How does a protein grip a surface made of loops? Such a site mixes greasy side chains with charged ones and leaves stretches of backbone exposed, so a binder has to cover the nonpolar parts without stranding the polar ones. That was the problem posed by our target, a UDP-N-acetylbacillosamine N-acetyltransferase from Planctomycetota.

The target sequence: MTDQIKEKGQGALLIYGAGGHGHVIAEAAKLAGFQVLGFVDDEAKLGDEMSLPLFQLNDERVVGAAIIVAVGDNLARRRITSDLVASGRHLANVVHPSAMVSESVGMGQGVFVGAGSIINSCAFLRDGVVINSGAVVEHHCQVNEYAHVGPGCVMGGGVSVGTCAMVGLGSRVLPRVKIGAYATIGAGAVVTTDVRESARVVGMPAKELSQVSAS

The starting binder, a nanobody: QVQLQESGGGLVQAGESLRLSCAASGGTSSLSYMGWFRQAPGKEREFVASIILREGKAYAMDFVKGRFTISRDNSKNTLYLQMNSLKPEDTAVYYCAASVSNYFGILPRFFDYWGQGTQVTVSS

Structure prediction before any mutation:
């Protein structure tokens, strides 16, 4: 067995977010050849369950490491990432080795591509995108900044996913559908028509829930 | 563990209003969304309305649009369901529910925590 020589320059990685998603990314990054130094988490209290050290962001031991933001909430991930970039930190992309990513796929920065996912020809994954475990992103899809394509989702060719949109667990999106920015596709939904900005859709076929006044 | 306690149910006449409350306690910072379900006699629990906690946006099923509103007291972790123009078919046990999931759904299985329920009876 001749392994592809891992790039020794994958380098040191700090993971922002010590929750479940952070641990998933930590494992993927180790398998992808990063030296994973540990976590930063604004709300974490150090406990025995932590598999890696917890650092302060300005700790000299980690200040030179690249960062990936492992926060599931799309708006929070965007805010945290923007703050990190403004302070001069560098983002990493973490692609699980078992993902099948076409050579023609474009990627921004801070992107996570989960285990067993398939990203086909001419797709583009913009900054802060999450492609979760086992998702299928077909040819020519556009996944815009800080969108999340949930586990087991299947998107047909030419689908566009708007900024910060959430494509829920196990959903199916027909080819060429346009999902608006900040939209939420409910888990298991079958999306057959375009979804407007900020809409929340559920069901098979997916239908929009009425937005009502709150708080 | 998160605990949910409903209050505000009761007997009312058709056309009247009720306000249900759901007090949430315990590790509520982990909650992603909260909502209301109802269960009429002999029927399955059905989704009524939800509020997405981080965004403050609320969503409801069409059958209550214009009649029910959902709101939250941010300082108290209390969820409200304001029910106006009540009809006999709104008679049900109303349940408060909460989810920690990053993925949205309206089936009961998407909700991790449940209250005991409060009876609403609307007489004609």
């Amino acid at each position: 067995m001749t392994d592809q020589i891992k790039e020794k320059g994958q380098g040191a990685l700090l993971i922002y977010g010590a929750g479940g998603h952070g641990h998933v990314i930590a494992e993927a990054a180790k398998l992808a050849g990063f030296q994973v130094l540990g976590f930063v988490d604004d709300e974490a209290k150090l406990g025995d369950e932590m598999s890696l050290p917890l650092f302060q962001l300005n700790d000299e031991r980690v200040v030179g490491a690249a960062i990936i933001v492992a926060v599931g909430d799309n708006l929070a991930r965007r805010r945290i990432t923007s703050d990190l970039v403004a302070s001069g930190r560098h983002l990493a992309n973490v692609v699980h080795p078992s993902a099948m990513v076409s050579e023609s796929v474009g990627m921004g920065q801070g992107v996570f591509v989960g285990a067993g996912s398939i990203i086909n020809s001419c797709a583009f994954l913009r900054d802060g995108v999450v492609i979760n475990s086992g998702a299928v992103v077909e040819h020519h899809c556009q996944v815009n900044e800080y969108a999340h394509v949930g586990p087991g989702c299947v998107m047909g060719g030419g689908v566009s996913v708007g900024t910060c949109a959430m494509v829920g667990l196990g959903s199916r999106v027909l080819p060429r559908v346009k999902i608006g920015a900040y939209a939420t596709i409910g888990a298991g939904a079958v999306v057959t028509t375009d979804v407007r900005e900020s809409a929340r859709v559920v069901g098979m076929p997916a239908k929009e829930l009425s937005q009502v006044s709150a708080s | 563990q998160v605990q949910l306690q409903e209050s505000g149910g009761g007997l009312v006449q058709a056309g009247e209003s009720l306000r249900l409350s759901c007090a949430a306690s315990g590790g509520t910072s982990s909650l992603s969304y909260m909502g209301w379900f109802r269960q009429a006699p002999g029927k399955e629990r059905e989704f009524v309305a939800s509020i997405i906690l981080r965004e403050g946006k609320a969503y409801a099923m069409d059958f209550v649009k214009g009649r029910f509103t959902i709101s939250r007291d941010n300082s108290k972790n209390t969820l409200y369901l304001q029910m106006n123009s009540l009809k006999p078919e709104d008679t049900a046990v109303y349940y408060c529910a909460a989810s920690v999931s990053n993925y949205f759904g309206i089936l009961p299985r998407f909700f991790d925590y449940w209250g005991q329920g409060t009876q609403v009876t609307v007489s004609s």

Residues are numbered sequentially along each chain, with no antibody scheme applied. Every structure was modelled, and every effect came from comparing predicted interfaces, with nothing measured. Each candidate carried one change and was judged against the parent, meaning the best design up to that point.

## Candidate 1: Tyr103Leu

We began in the binder's CDR3. Tyr103 hydrogen-bonded to the target's Asn132 and His148, and lay against His148, Pro151, Met166, Gly168 and Leu169.

Tyr103Leu was expected to weaken binding greatly. The complex could no longer be modelled reliably, so there were no new contacts to read. Leucine is hydrophobic, but it probably lacked the reach and flat face to cover this patch.

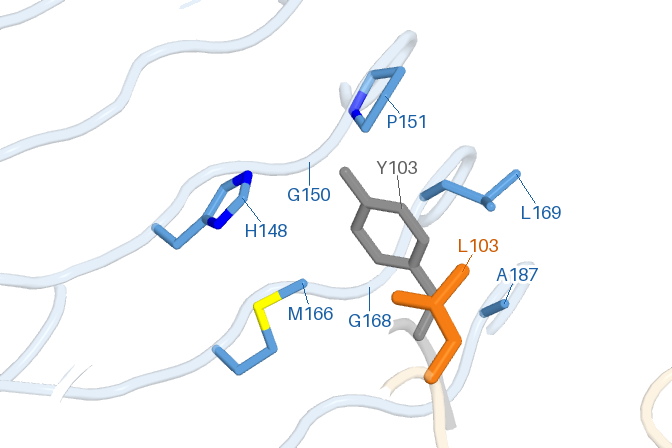
Tyr103Leu near the target's His148, Pro151, Met166 and Leu169, with the old side chain gray, the new one orange and target residues blue. These views use one predicted model apiece and draw its polar contacts as dashes; some don't hold up in repeat predictions, and the text doesn't count them.

## Candidate 2: Ala58Asn

Ala58, in CDR2, made a backbone-to-backbone hydrogen bond with the target's Val212 and nestled against Val212 and Ala214.

The predicted binding call for Ala58Asn was a large loss, and the binder's placement became uncertain. A polar amide may have been a poor substitute for a methyl group between these nonpolar neighbours.

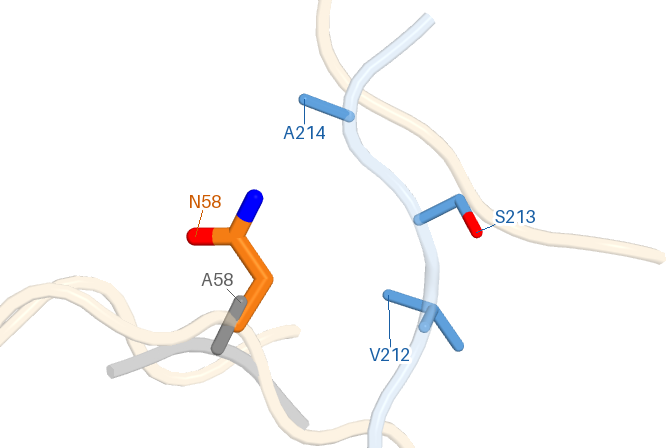
Ala58Asn beside the target's Val212, Ser213 and Ala214.

## Candidate 3: Arg54Tyr

Also in CDR2, Arg54 rested against the target's Asp73.

Arg54Tyr was classed as reducing predicted affinity. The tyrosine only grazed Asp73, and the binder's Ala58 lost its side-on contact with Val212. Removing a positive charge next to a carboxylate was the likely cost.

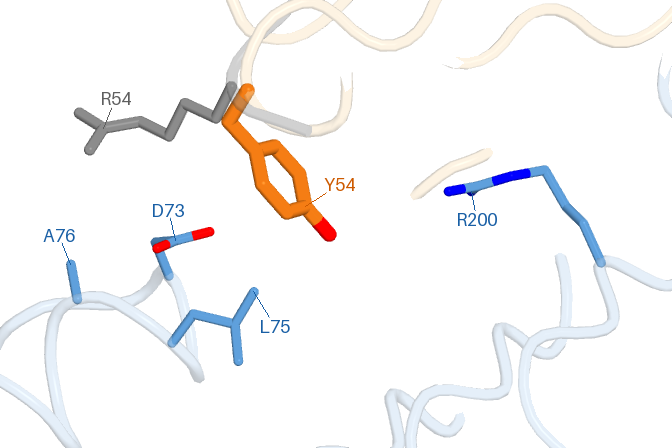
Arg54Tyr with the target's Asp73, Leu75, Ala76 and Arg200.

## Candidate 4: Tyr59Ile

The CDR2 residue Tyr59 lay across the target's Arg200, Leu209 and Gln211.

If tested, Tyr59Ile was predicted to come out far behind the parent. No dependable arrangement of the complex emerged. A ring can lie along the extended side chains of arginine and glutamine, which a short, branched isoleucine presumably could not do.

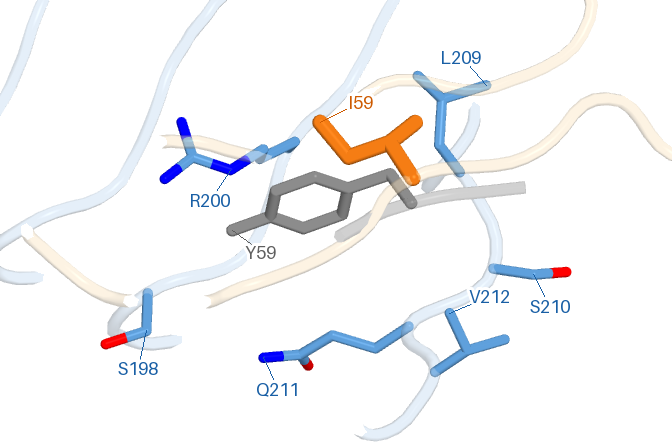
Tyr59Ile among the target's Arg200, Leu209 and Gln211.

## Candidate 5: Gly56Asn

Gly56, in CDR2, only brushed the target's Ala214.

Gly56Asn was expected to leave binding about as it was, and the parent was kept. Asparagine brushed Ala214 too, while the binder's Ile51 lost its contact with that residue. This position apparently had room for a side chain but offered asparagine little to hold.

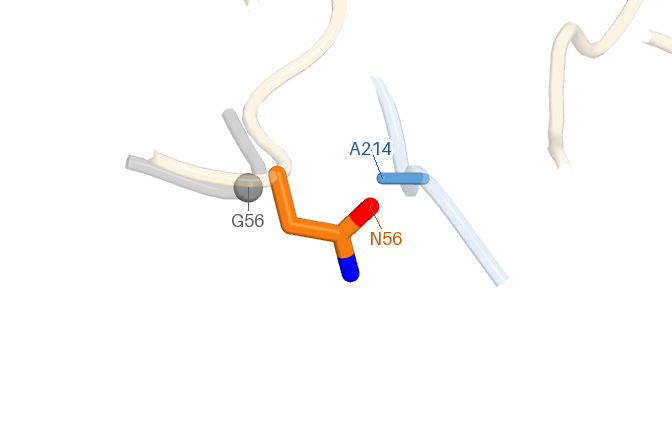
Gly56Asn next to the target's Ala214.

## Candidate 6: Lys57Asn

One step along CDR2, Lys57 made glancing contact with the target's Ser198, Gln211 and Ala214.

For Lys57Asn, the computed binding call was a loss. Asparagine kept only a faint touch on Gln211, and Ile51 again came away from Ala214. The Ile51 contact had just been lost without a penalty, so lysine's length or charge seemed a likelier factor.

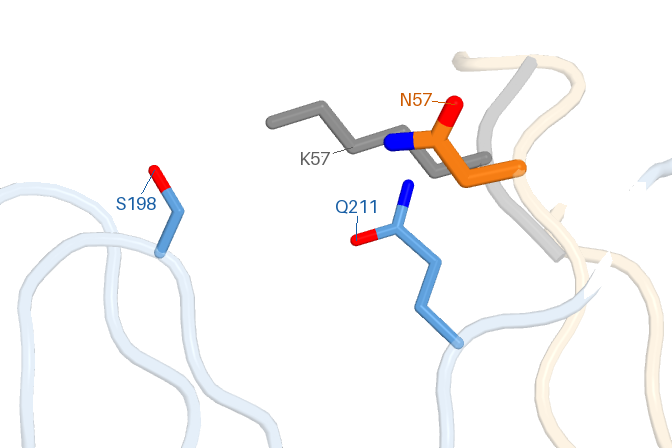
Lys57Asn near the target's Ser198 and Gln211.

## Candidate 7: Tyr59Asn

We returned to the binder's Tyr59 and its bed of Arg200, Leu209 and Gln211, this time with a small polar replacement.

Tyr59Asn fell in the affinity-reducing class, by a wide predicted margin. As with isoleucine, the modelled complex was too uncertain to interpret. A greasy substitute and a polar one had fared alike, which pointed to the missing ring.

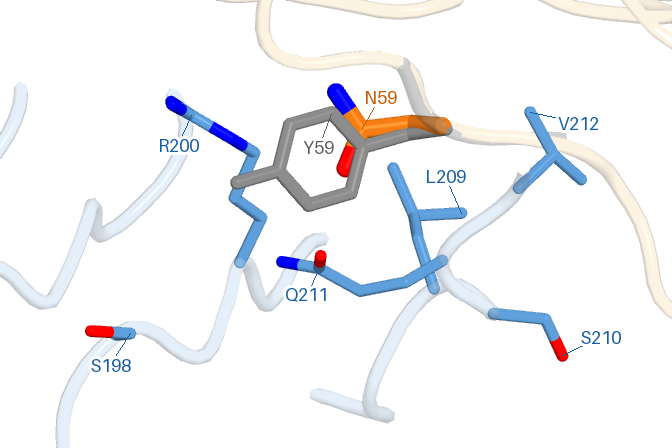
Tyr59Asn among the target's Arg200, Leu209 and Gln211.

## Candidate 8: Phe104Asn

In CDR3, Phe104 pressed against the target's Arg200, Val202 and Leu209, while its backbone hydrogen-bonded to that of Ala187.

In a test, Phe104Asn would be expected to trail the parent badly. The binder found no convincing position on the target. Asparagine could in principle keep the backbone bond, so the likely trouble was losing a broad nonpolar side chain from a largely greasy hollow.

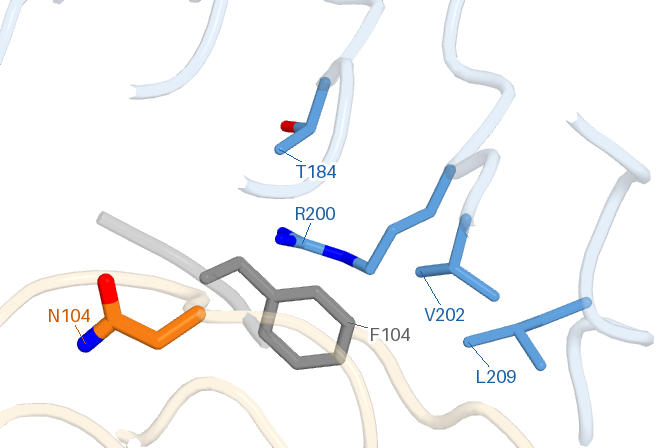
Phe104Asn, laid onto the parent's pose, with the target's Thr184, Arg200, Val202 and Leu209.

## Candidate 9: Ala58Ile

Next the binder's Ala58, bonded to Val212 and touching Ala214, received a larger hydrophobic side chain.

Ala58Ile was expected to weaken binding. Isoleucine kept the backbone bond and the contacts with both residues, but Ile51 lost Ala214, and the salt bridge from the binder's Glu55 to the target's Arg200 disappeared. The extra bulk may have nudged CDR2 out of place.

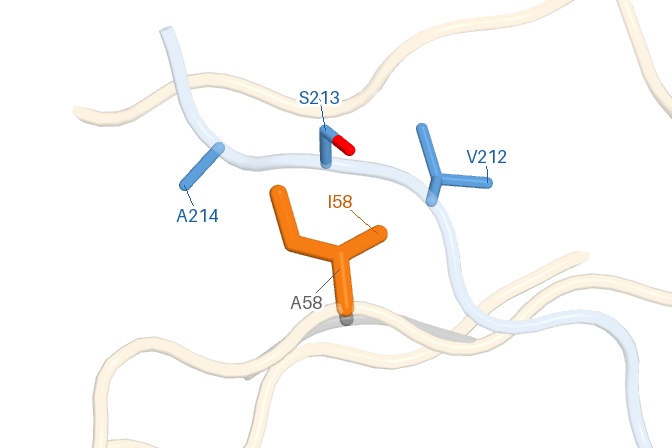
Ala58Ile beside the target's Val212, Ser213 and Ala214.

## Candidate 10: Tyr103Trp

Back in CDR3, Tyr103 still held its hydrogen bonds to Asn132 and His148 and covered the patch around Pro151, Met166 and Leu169.

The predicted call for Tyr103Trp was a gain in binding, and this candidate became the parent. Tryptophan covered His148, Pro151, Met166, Gly168 and Leu169 and also reached Gly150. Tyrosine's hydrogen bonds were gone, as were the contacts of Ile51 with Ala214 and of the Ala58 side chain with Val212.

Taken with the leucine result, this suggested that aromatic area mattered more here than the hydroxyl. Glycines leave the target's backbone open, a natural resting place for a wide, flat indole.

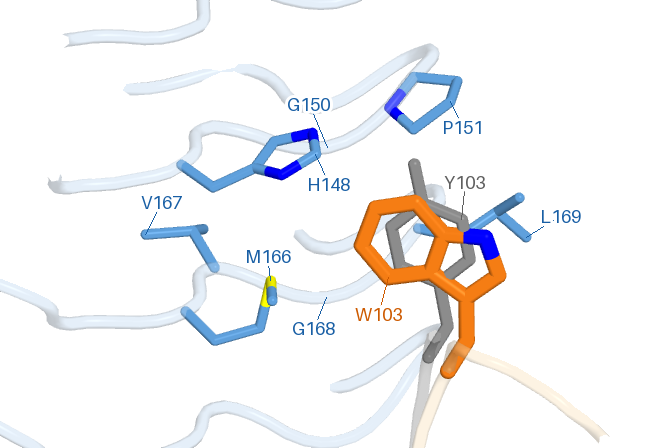
Tyr103Trp against the target's His148, Gly150, Pro151, Met166, Gly168 and Leu169.

## Candidate 11: Phe104Tyr

With Trp103 now in place, a hydroxyl was added to Phe104, the ring lodged against the target's Arg200, Val202 and Leu209.

Phe104Tyr was classed as sharply lowering predicted affinity, and it yielded no trustworthy model of the complex. Since the ring was retained, the hydroxyl may have met a wall or been buried without a partner.

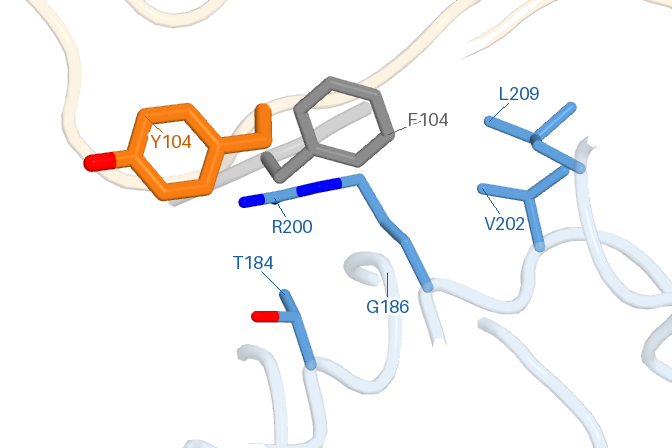
Phe104Tyr, laid onto the parent's pose, with the target's Thr184, Gly186, Arg200, Val202 and Leu209.

## Candidate 12: Phe104Met

The same phenylalanine, anchored to Ala187 and set against Arg200, Val202 and Leu209, was then exchanged for a flexible nonpolar chain.

Put to the test, Phe104Met was predicted to finish well behind the parent. Once more the binding mode was unresolved. Hydrophobicity alone seemed insufficient, and the three substitutions together suggested a hollow suited to a rigid, unadorned phenyl ring.

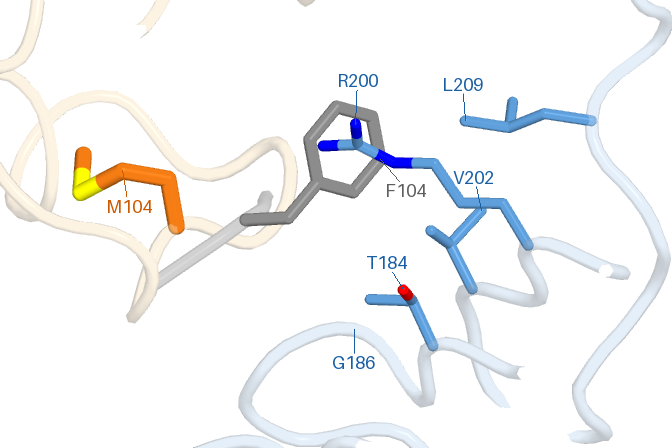
Phe104Met with the target's Thr184, Gly186, Arg200, Val202 and Leu209.

## Candidate 13: Tyr59Phe

Here the binder's Tyr59, lying over Arg200, Leu209 and Gln211, gave up only its hydroxyl.

Tyr59Phe was expected to leave binding essentially unchanged, and it was not carried forward. Phenylalanine met the same target residues. Set beside isoleucine and asparagine, this argued that the ring did the work and the hydroxyl was dispensable.

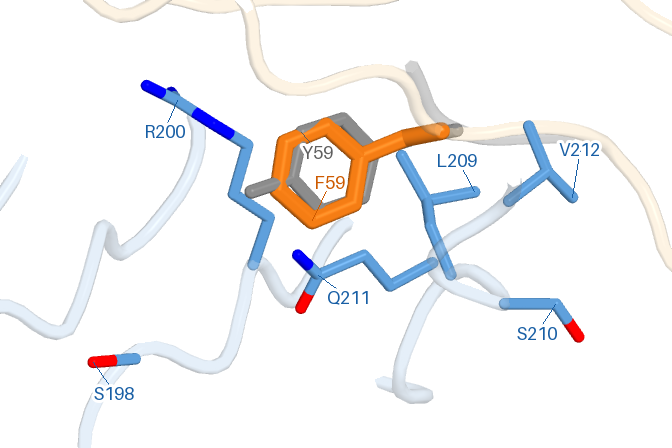
Tyr59Phe among the target's Arg200, Leu209 and Gln211.

## Candidate 14: Lys57Ile

In the current parent, the binder's Lys57 just skimmed the target's Gln211 and Ala214.

The computed call for Lys57Ile was a heavy loss of binding. Isoleucine actually sat more firmly against Gln211, though Ala58 lost its contact with Ala214. These contacts hardly accounted for so large an effect. Like asparagine, isoleucine lacks lysine's reach and charge, and its branching may also have strained the loop.

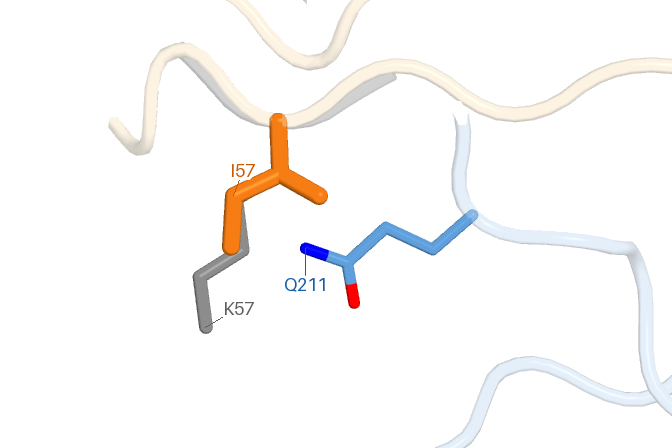
Lys57Ile next to the target's Gln211.

## Candidate 15: Ala58Trp

The binder's Ala58 now had its backbone bond to Val212, with its side chain against Ala214.

Ala58Trp was classed as affinity-reducing in the prediction. Tryptophan kept the bond and touched both Val212 and Ala214, but in the binder's framework, Ala60 lost Val212 and Ser71 lost Ser215. As with isoleucine, a bigger side chain seemed to come at the expense of contacts elsewhere.

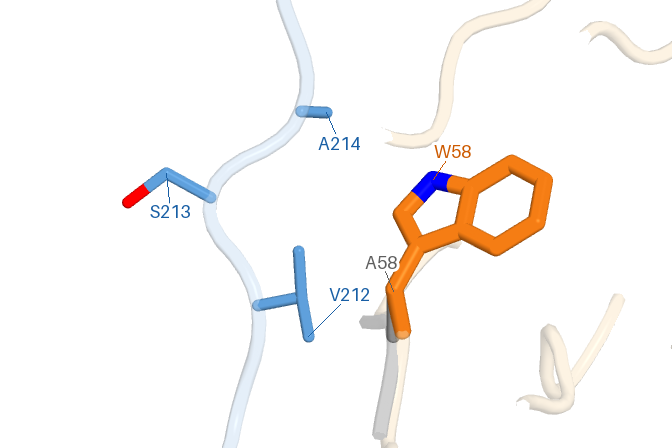
Ala58Trp beside the target's Val212, Ser213 and Ala214.

## Candidate 16: Lys57Asn with Trp103 present

This change came up again on the newer parent, where Lys57 lightly touched the target's Gln211 and Ala214.

If tested, Lys57Asn was again predicted to land behind its parent. Only a slight contact with Gln211 remained, and nothing was lost elsewhere. The agreement across both backgrounds suggested that lysine contributed something its sparse contacts did not reveal.

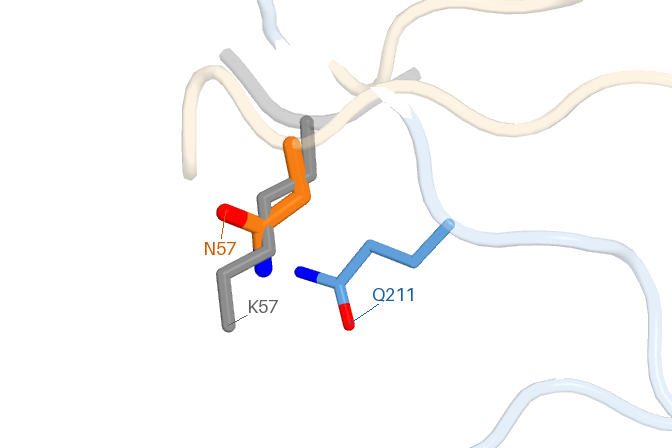
Lys57Asn next to the target's Gln211.

## Candidate 17: Gly105Ser

Gly105 followed the two aromatic residues in CDR3 and had no consistent contact with the target.

Gly105Ser was expected to improve binding, and it became the new parent. Serine only grazed the target's Ala187, but the binder's Phe110 gained a contact with Leu169. The benefit may have been indirect, since serine restricts the backbone more than glycine and could have steadied the loop.

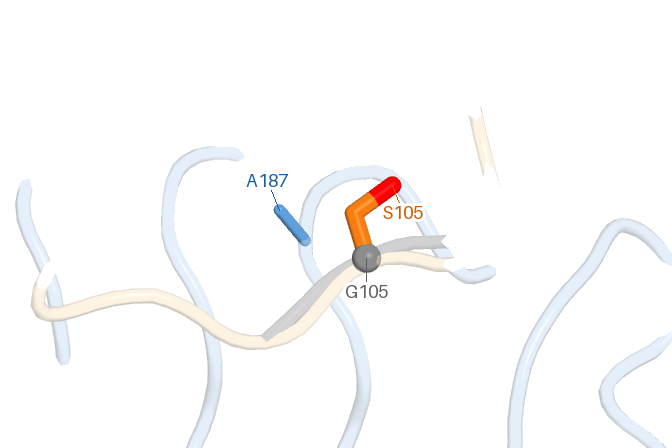
Gly105Ser near the target's Ala187.

## What this target asked for

The best design overall carried Tyr103Trp and Gly105Ser. It was predicted to bind far better than the starting nanobody, although confidence in its modelled interface was only moderate.

Its sequence: QVQLQESGGGLVQAGESLRLSCAASGGTSSLSYMGWFRQAPGKEREFVASIILREGKAYAMDFVKGRFTISRDNSKNTLYLQMNSLKPEDTAVYYCAASVSNWFSILPRFFDYWGQGTQVTVSS

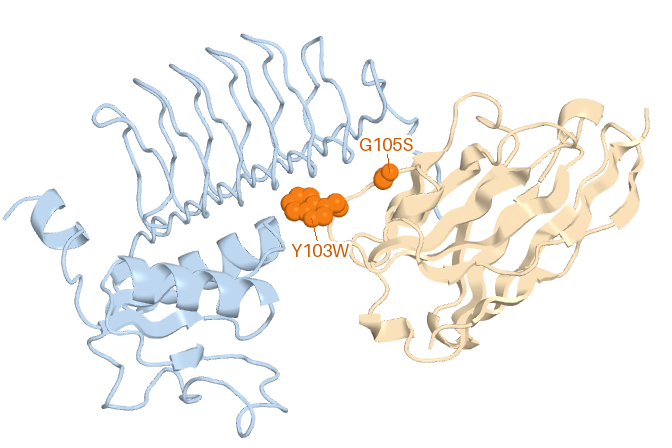
The whole final complex, with the target pale blue, the binder pale orange and the side chains changed from the start, Trp103 and Ser105, as orange spheres.

So what did the predictions favor? Above all, aromatic rings at three binder positions. Position 103 did best with tryptophan, spread over the target's His148, Gly150, Pro151, Met166, Gly168 and Leu169. Position 104 accepted only phenylalanine among the residues tried, against Arg200, Val202 and Leu209. Position 59 took tyrosine or phenylalanine, over Arg200, Leu209 and Gln211.

Around these rings, the predictions preferred serine to glycine at 105, a small alanine at 58 where the binder's backbone paired with Val212, and lysine at 57. They also favored arginine at 54, which formed a salt bridge with Asp73 in the final model. The Glu55 salt bridge to Arg200 and the Ala60 and Asp62 hydrogen bonds to Ser210 persisted, though those positions were never varied.

The changes to avoid, by these predictions, were removing any of the three rings, adding a hydroxyl at 104, putting bulk or an amide at 58, and trading the positive side chains at 54 and 57 for neutral ones.